The target, an ankyrin protein from Exobasidiomycetes: MSDNDGATPEEQLLFACRTDNLDLFQTLITSEENPQLNVNTTDRFGMTPLHICVLYQSTEVLPLLLEEEVDVDLREKGKGDTPLHVAMRIEDSDNEEMRNWLVEQLLSAGADPKVRNSANEKPEDLLLGSAKESEKGQEVRRMLRDAEAENTFASKGDVVDEDAEPSDDEPPSDED

The starting design, a 78-residue minibinder: SNALALRLLYRIMLRMLKALDPDMDEEEVEEELEEVYEIMLELAEEMGITDPEEIEEAWERLEARYRRRRRYRRSRRR

Predicted starting complex, target first:
């Protein structure tokens, strides 16, 4: 339906992502009235639905959004951050597990941990100070390094970086 | 309507790729990807998606995404 009473489909998509509104999200994605819905739309700051889901920690919508043809590495206008950079800016010690879950979702969807923002920072570079030394900080650094397909040419045999039992990659959910 | 079909096709194929055995070796992966691509072509035809460039572009993104995910997941398991 058009904008007679308000937001465009793309604006509604961004709103669904900001508010973790699964019903609205699904309605928009499946609607035959919006066949050309742009899942890579941006707000005035260049934030895509994916950036918004990560920023607002929209854990219900994010996995479904990642099943759409999103470009997981788009950069927003301000800092040039990809969604992976946005996840790594979560500094609160009470949110380290959420940060790592978001990073896992993005890396499993093919996000590139080597993309640099406007300050020439990779997502890993945003982990600062004592956050690098915590158990969850060390884990997220490993996740990012494990995702670097083109890490040093010596890394073809980088199975030597396997130094732990297979880690749990099941967030609290029943997905298969 | 054609755009909606392509979005649905992409989602179906992505789910199919995510369901592949994570422990396949490289030879098995190549065989499975070839089979998945053939399924994609059959579904595209049934759904009325006729532009071969759209199908090829979608497959290239799906395959690249699958290979990055596989590489990451295998690194994590080791």
């Amino acid at each position: 339906m058009s904008d007679n009473d308000g937001a465009t489909p793309e604006e509604q998509l961004l709103f669904a992502c900001r508010t973790d509104n699964l019903d609205l999200f699904q309605t928009l994605i499946t609607s035959e009235e919006n066949p050309q819905l742009n899942v890579n739309t941006t707000d005035r700051f260049g934030m895509t639905p994916l950036h918004i889901c990560v920023l607002y920690q929209s854990t219900e919508v994010l996995p479904l959004l990642l099943e759409e043809e999103v470009d997981v590495d788009l950069r927003e206008k301000g800092k040039g951050d990809t969604p992976l950079h946005v996840a790594m800016r979560i500094e609160d010690s009470d949110n380290e597990e959420m940060r790592n879950w978001l990073v896992e979702q993005l890396l499993s969807a093919g996000a590139d941990p080597k993309v640099r923002n406007s300050a020439n920072e990779k997502p890993e570079d945003l982990l600062l100070g004592s956050a690098k030394e915590s158990e969850k900080g060390q884990e997220v650094r490993r996740m990012l390094r494990d995702a670097e397909a083109e890490n040093t040419f010596a890394s073809k045999g980088d199975v030597v970086d396997e130094d732990a039992e297979p880690s749990d990659d099941e967030p609290p959910s029943d997905e298969d | 309507s054609n755009a909606l079909a392509l979005r649905l096709l992409y989602r179906i194929m992505l789910r199919m790729l995510k369901a592949l055995d994570p422990d396949m070796d490289e030879e098995e992966v190549e065989e499975e990807l070839e089979e998945v691509y053939e399924i994609m072509l059959e579904l595209a035809e049934e759904m009325g998606i006729t532009d071969p460039e759209e199908i090829e572009e979608a497959w290239e993104r799906l395959e690249a995404r699958y290979r990055r995910r596989r590489r990451y997941r295998r690194s994590r398991r080791r």

The site was largely acidic. The binder's first helix lay along the target's I29 to P35 stretch and the glutamates E67, E68 and E69. Its third helix ran from those glutamates, past the target's E104 to G110, to the helix carrying M143 and D146. Every structure and outcome here reflects a computer model's view of the interface, not a lab result. Each variant of the binder was compared with the template, meaning the best design up to that point.

With R to M at position 76, predicted binding fell far below the template's. This arginine, near the end of the third helix, had rested against the target's M143 and D146, and the methionine version could not be placed reliably. Methionine is long and flexible but uncharged, so the positive charge beside D146 probably mattered.

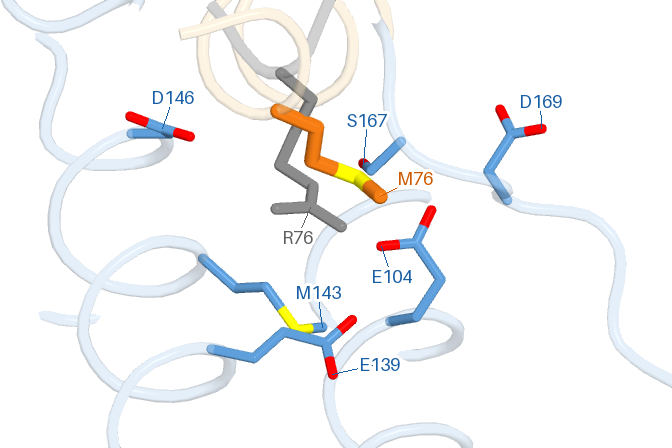
R to M at position 76, overlaid on the earlier pose near the target's M143 and D146, with the old side chain gray, the new one orange and target residues blue. Each close-up shows one of several predicted models, with close polar atoms joined by dashes; a bond that most other predictions lack is treated as absent in the text.

When L to F at position 14 and E to P at position 30 went in together, the template was outperformed as a predicted binder. In the first helix, L14 had leaned on the target's E67, whereas the phenylalanine only grazed L66 and E67. Position 30, in the second helix, had no lasting contact either way. The binder shifted, its K18 forming a salt bridge with the target's E67 and its R65 gaining a hydrogen bond to the target's E68 backbone, while some packing by R11 and R65 was lost. Neither mutation could be credited alone, and the pair became the new template.

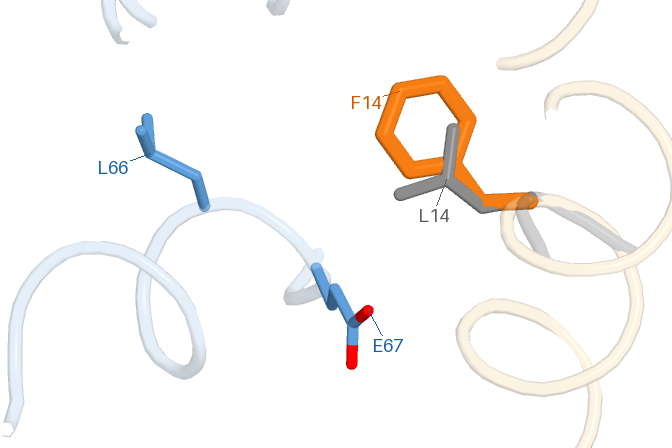
L to F at position 14, beside the target's L66 and E67.

Introducing R to M at position 76 on this template sharply lowered predicted binding. Arginine's packing against the target's M143 and D146 gave way to a faint touch on E104 and D146, again suggesting that a neutral chain was a poor fit for this acidic corner.

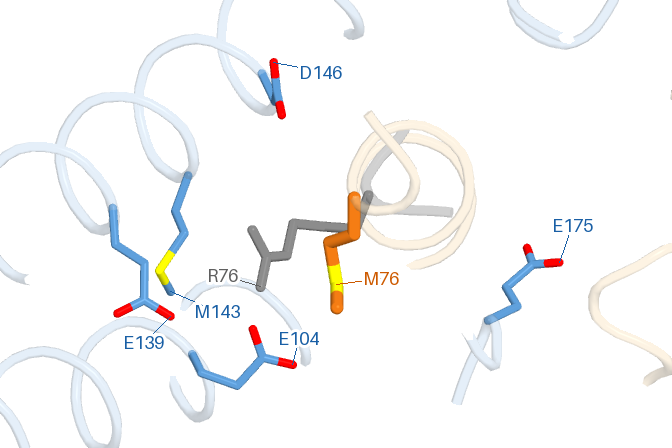
R to M at position 76, with the target's E104, M143 and D146.

Once R to Q at position 71 and R to I at position 76 were combined, expected binding dropped steeply. The pose moved, and position 71 traded the target's E150 for A149, while the isoleucine hardly reached E104 and D146. Both mutations took positive charge from the third helix, though the one at position 76 may have been enough to explain the loss.

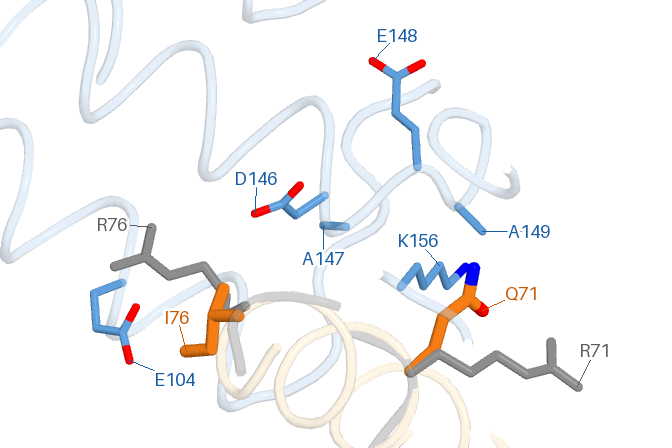
R to Q at position 71 and R to I at position 76, with the old binder overlaid on the new pose near the target's D146 and A149.

R to Q at position 7 with R to N at position 70 left the template much the better predicted binder. R7 had hydrogen-bonded to the target's backbone at I29, N34 and P35, while R70 had no regular partner. The variant found no dependable pose. Arginine can donate hydrogen bonds to several carbonyls at once, so shortening R7 was the likelier cause.

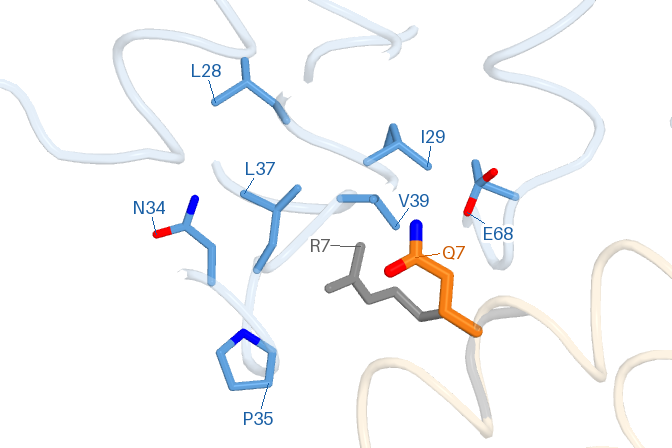
R to Q at position 7, overlaid on the earlier pose near the target's I29, N34 and P35.

Making Y to N at position 72 cut predicted binding heavily. The tyrosine had hydrogen-bonded to the target's E104 and nestled among L107, S108, M143 and A147. Asparagine bonded to the backbone of L107 and A111 but packed only against L107, and the binder moved, pulling its R76 off the target's D146. The new hydrogen bonds apparently could not replace a ring that filled this partly hydrophobic pocket.

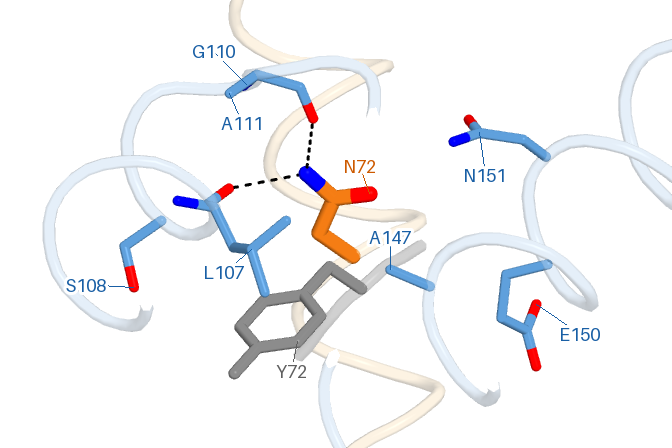
Y to N at position 72, among the target's L107, S108, A111 and A147.

With R to P at position 7 and F to M at position 14, binding was expected to decrease greatly. No trustworthy pose emerged. F14 had only brushed the target, so suspicion fell on the proline, which cannot make R7's hydrogen bonds and tends to disrupt a helix.

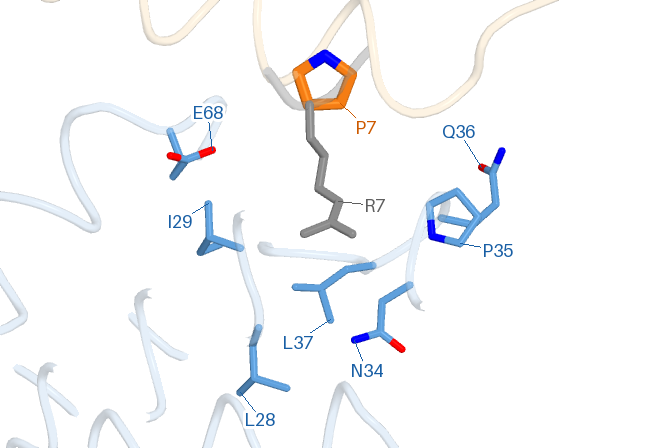
R to P at position 7, near the target's I29, N34 and P35.

After Y to F at position 10 and Y to L at position 72, the template was by far the stronger predicted binder. Y10 had lain against the target's E68 and E69, and Y72 in its pocket, but the variant's placement was uncertain. Both positions lost a hydroxyl, and position 72 also lost its ring. Giving up the bond to the target's E104 plausibly hurt, although the two effects were not separated.

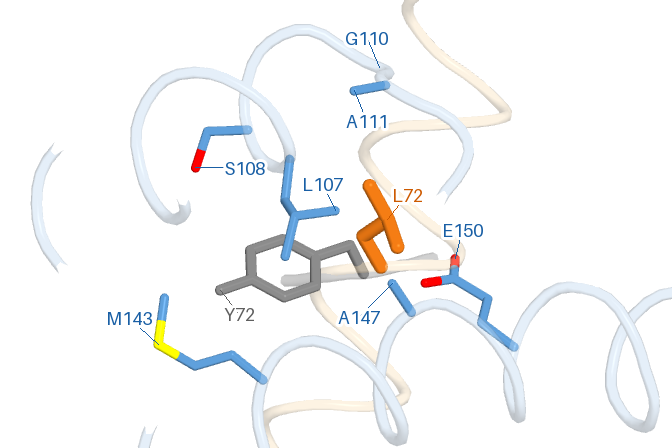
Y to L at position 72, overlaid on the earlier pose among the target's L107, M143 and A147.

Introducing R to W at position 65 and Y to W at position 72 lowered predicted binding severely. R65 had hydrogen-bonded to the target's backbone at L66, E68 and A109, which a rigid tryptophan could hardly copy. The larger ring at position 72 may also have fitted its pocket badly. With no reliable pose, either could have been responsible.

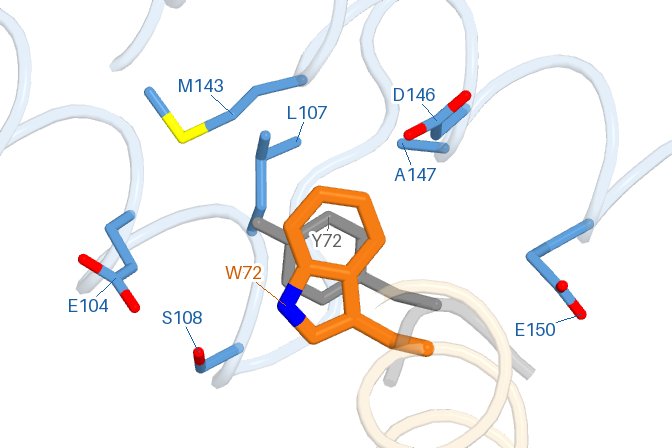
Y to W at position 72, with the target's E104, L107 and M143.

For R to M at position 7 plus R to E at position 68, expected binding was far below the template's. The binder's R68 had bonded to the target's G110 backbone and rested against D112, so a glutamate there would likely be repelled. Methionine, meanwhile, could not supply R7's hydrogen bonds. The model settled on no convincing arrangement.

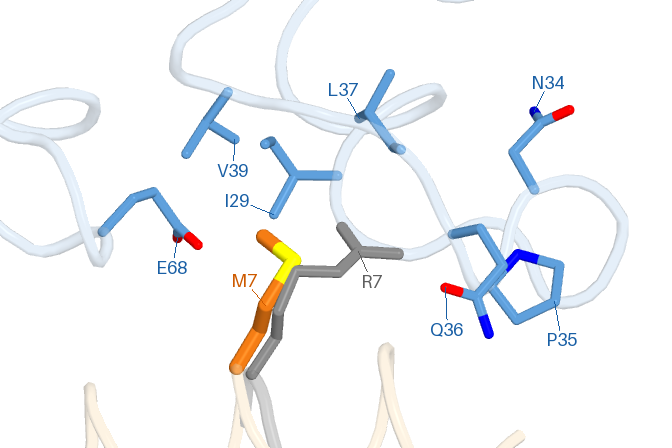
R to M at position 7, overlaid on the earlier pose by the target's I29, N34 and P35.

A to Q at position 58 and R to W at position 76 left the template well ahead in predicted binding. In the third helix, the glutamine hydrogen-bonded to the target's E69, which alanine had scarcely reached. The tryptophan, however, kept no steady hold on the target. Any benefit at position 58 was presumably outweighed by losing R76.

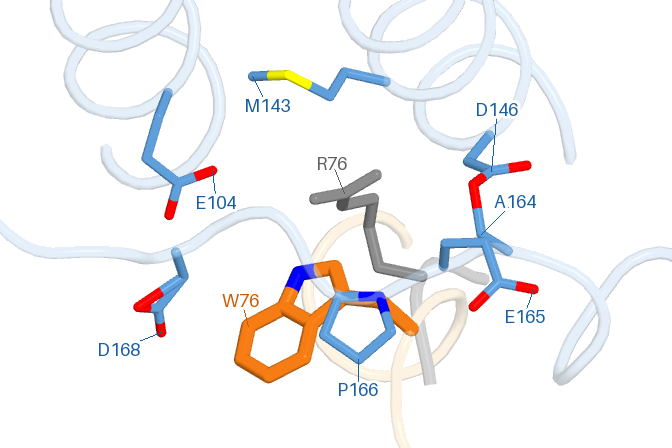
R to W at position 76, near the target's E104, M143 and D146.

Making Y to W at position 10 left predicted binding essentially intact. Like tyrosine, tryptophan lay against the target's E68 and E69, and it added a hydrogen bond to the E68 backbone. This spot seemed to accept either ring, and the template kept its tyrosine.

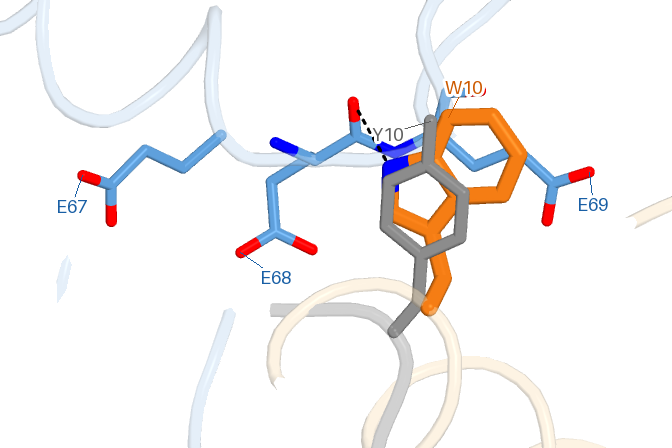
Y to W at position 10, beside the target's E67, E68 and E69.

With R to M at position 69, binding was expected to increase. The arginine had touched the target's S108 and bonded to its backbone, whereas methionine packed against A109. Elsewhere, the binder's F14 settled onto the target's E67 and K18 lost its salt bridge. A nonpolar chain may have suited the small, uncharged patch around A109 better than a charged one. This variant became the template.

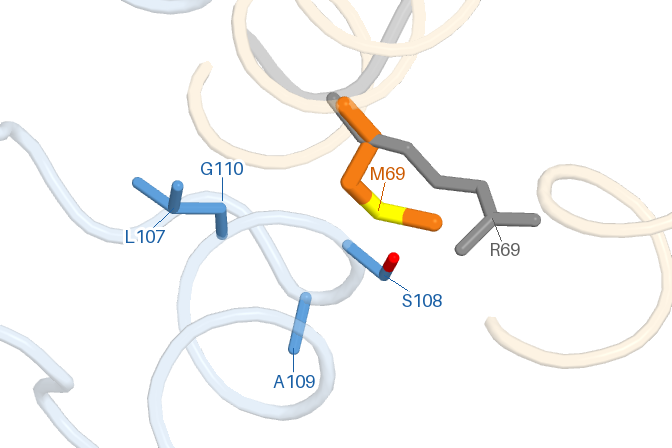
R to M at position 69, beside the target's S108 and A109.

K to N at position 18 with S to A at position 75 roughly matched the template as a predicted binder. Position 18 had no persistent contact before or after. Alanine gave up serine's hydrogen bond to the target's D146 backbone but still packed there, suggesting that the bond was dispensable. Neither mutation was kept.

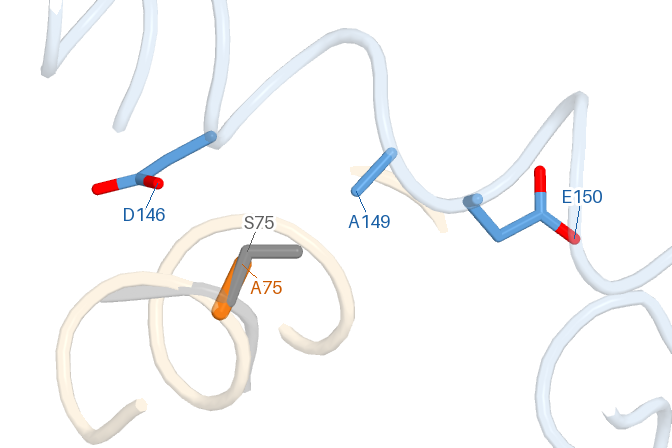
S to A at position 75, with the target's D146, A149 and E150.

Introducing I to L at position 12 and D to T at position 23 lowered predicted binding. Neither position, one in the first helix and one in a loop, had a steady target contact in either design. The binder's R61 lost its packing against the target's E69, while F14 and M69 gained a little, so the contacts offered no clear explanation.

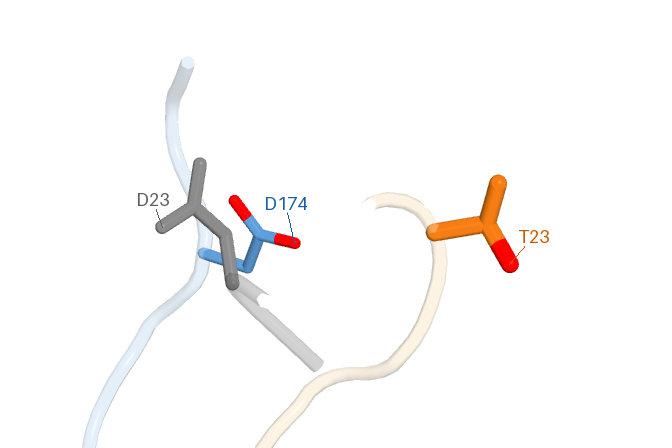
D to T at position 23, with the old binder overlaid on the new pose and the target's D174 drawn.

The best design carried L to F at position 14, E to P at position 30 and R to M at position 69. It had a confidently modelled interface and was predicted to bind far better than the start.

Its sequence: SNALALRLLYRIMFRMLKALDPDMDEEEVPEELEEVYEIMLELAEEMGITDPEEIEEAWERLEARYRRMRRYRRSRRR

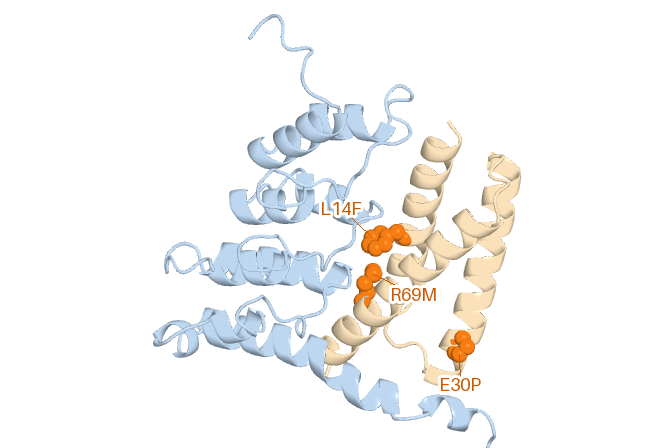
The final complex, with the target pale blue, the binder pale orange and the side chains that differ from the start as orange spheres.

For this target, the predictions favored a binder with tyrosine at position 72, filling the pocket by the target's L107 and M143 and bonding to E104, and arginine at position 76, which ended up in a salt bridge with the target's D146. They also favored keeping the binder's R7, R65 and R68 to hydrogen-bond with the target's backbone, although these were only changed alongside other residues. The binder's R11, R15 and R61 paired with target glutamates but went untested.

Positive charge was not preferred everywhere, since methionine did better at binder position 69, against the target's A109. F14 and P30 were favored as a pair, while position 10 tolerated either tyrosine or tryptophan, and position 75 appeared to accept alanine. The changes to avoid, by these predictions, were hydrophobic residues at position 76, replacing the tyrosine at position 72, and probably removing the arginines that gripped the target's backbone at positions 7, 65 and 68.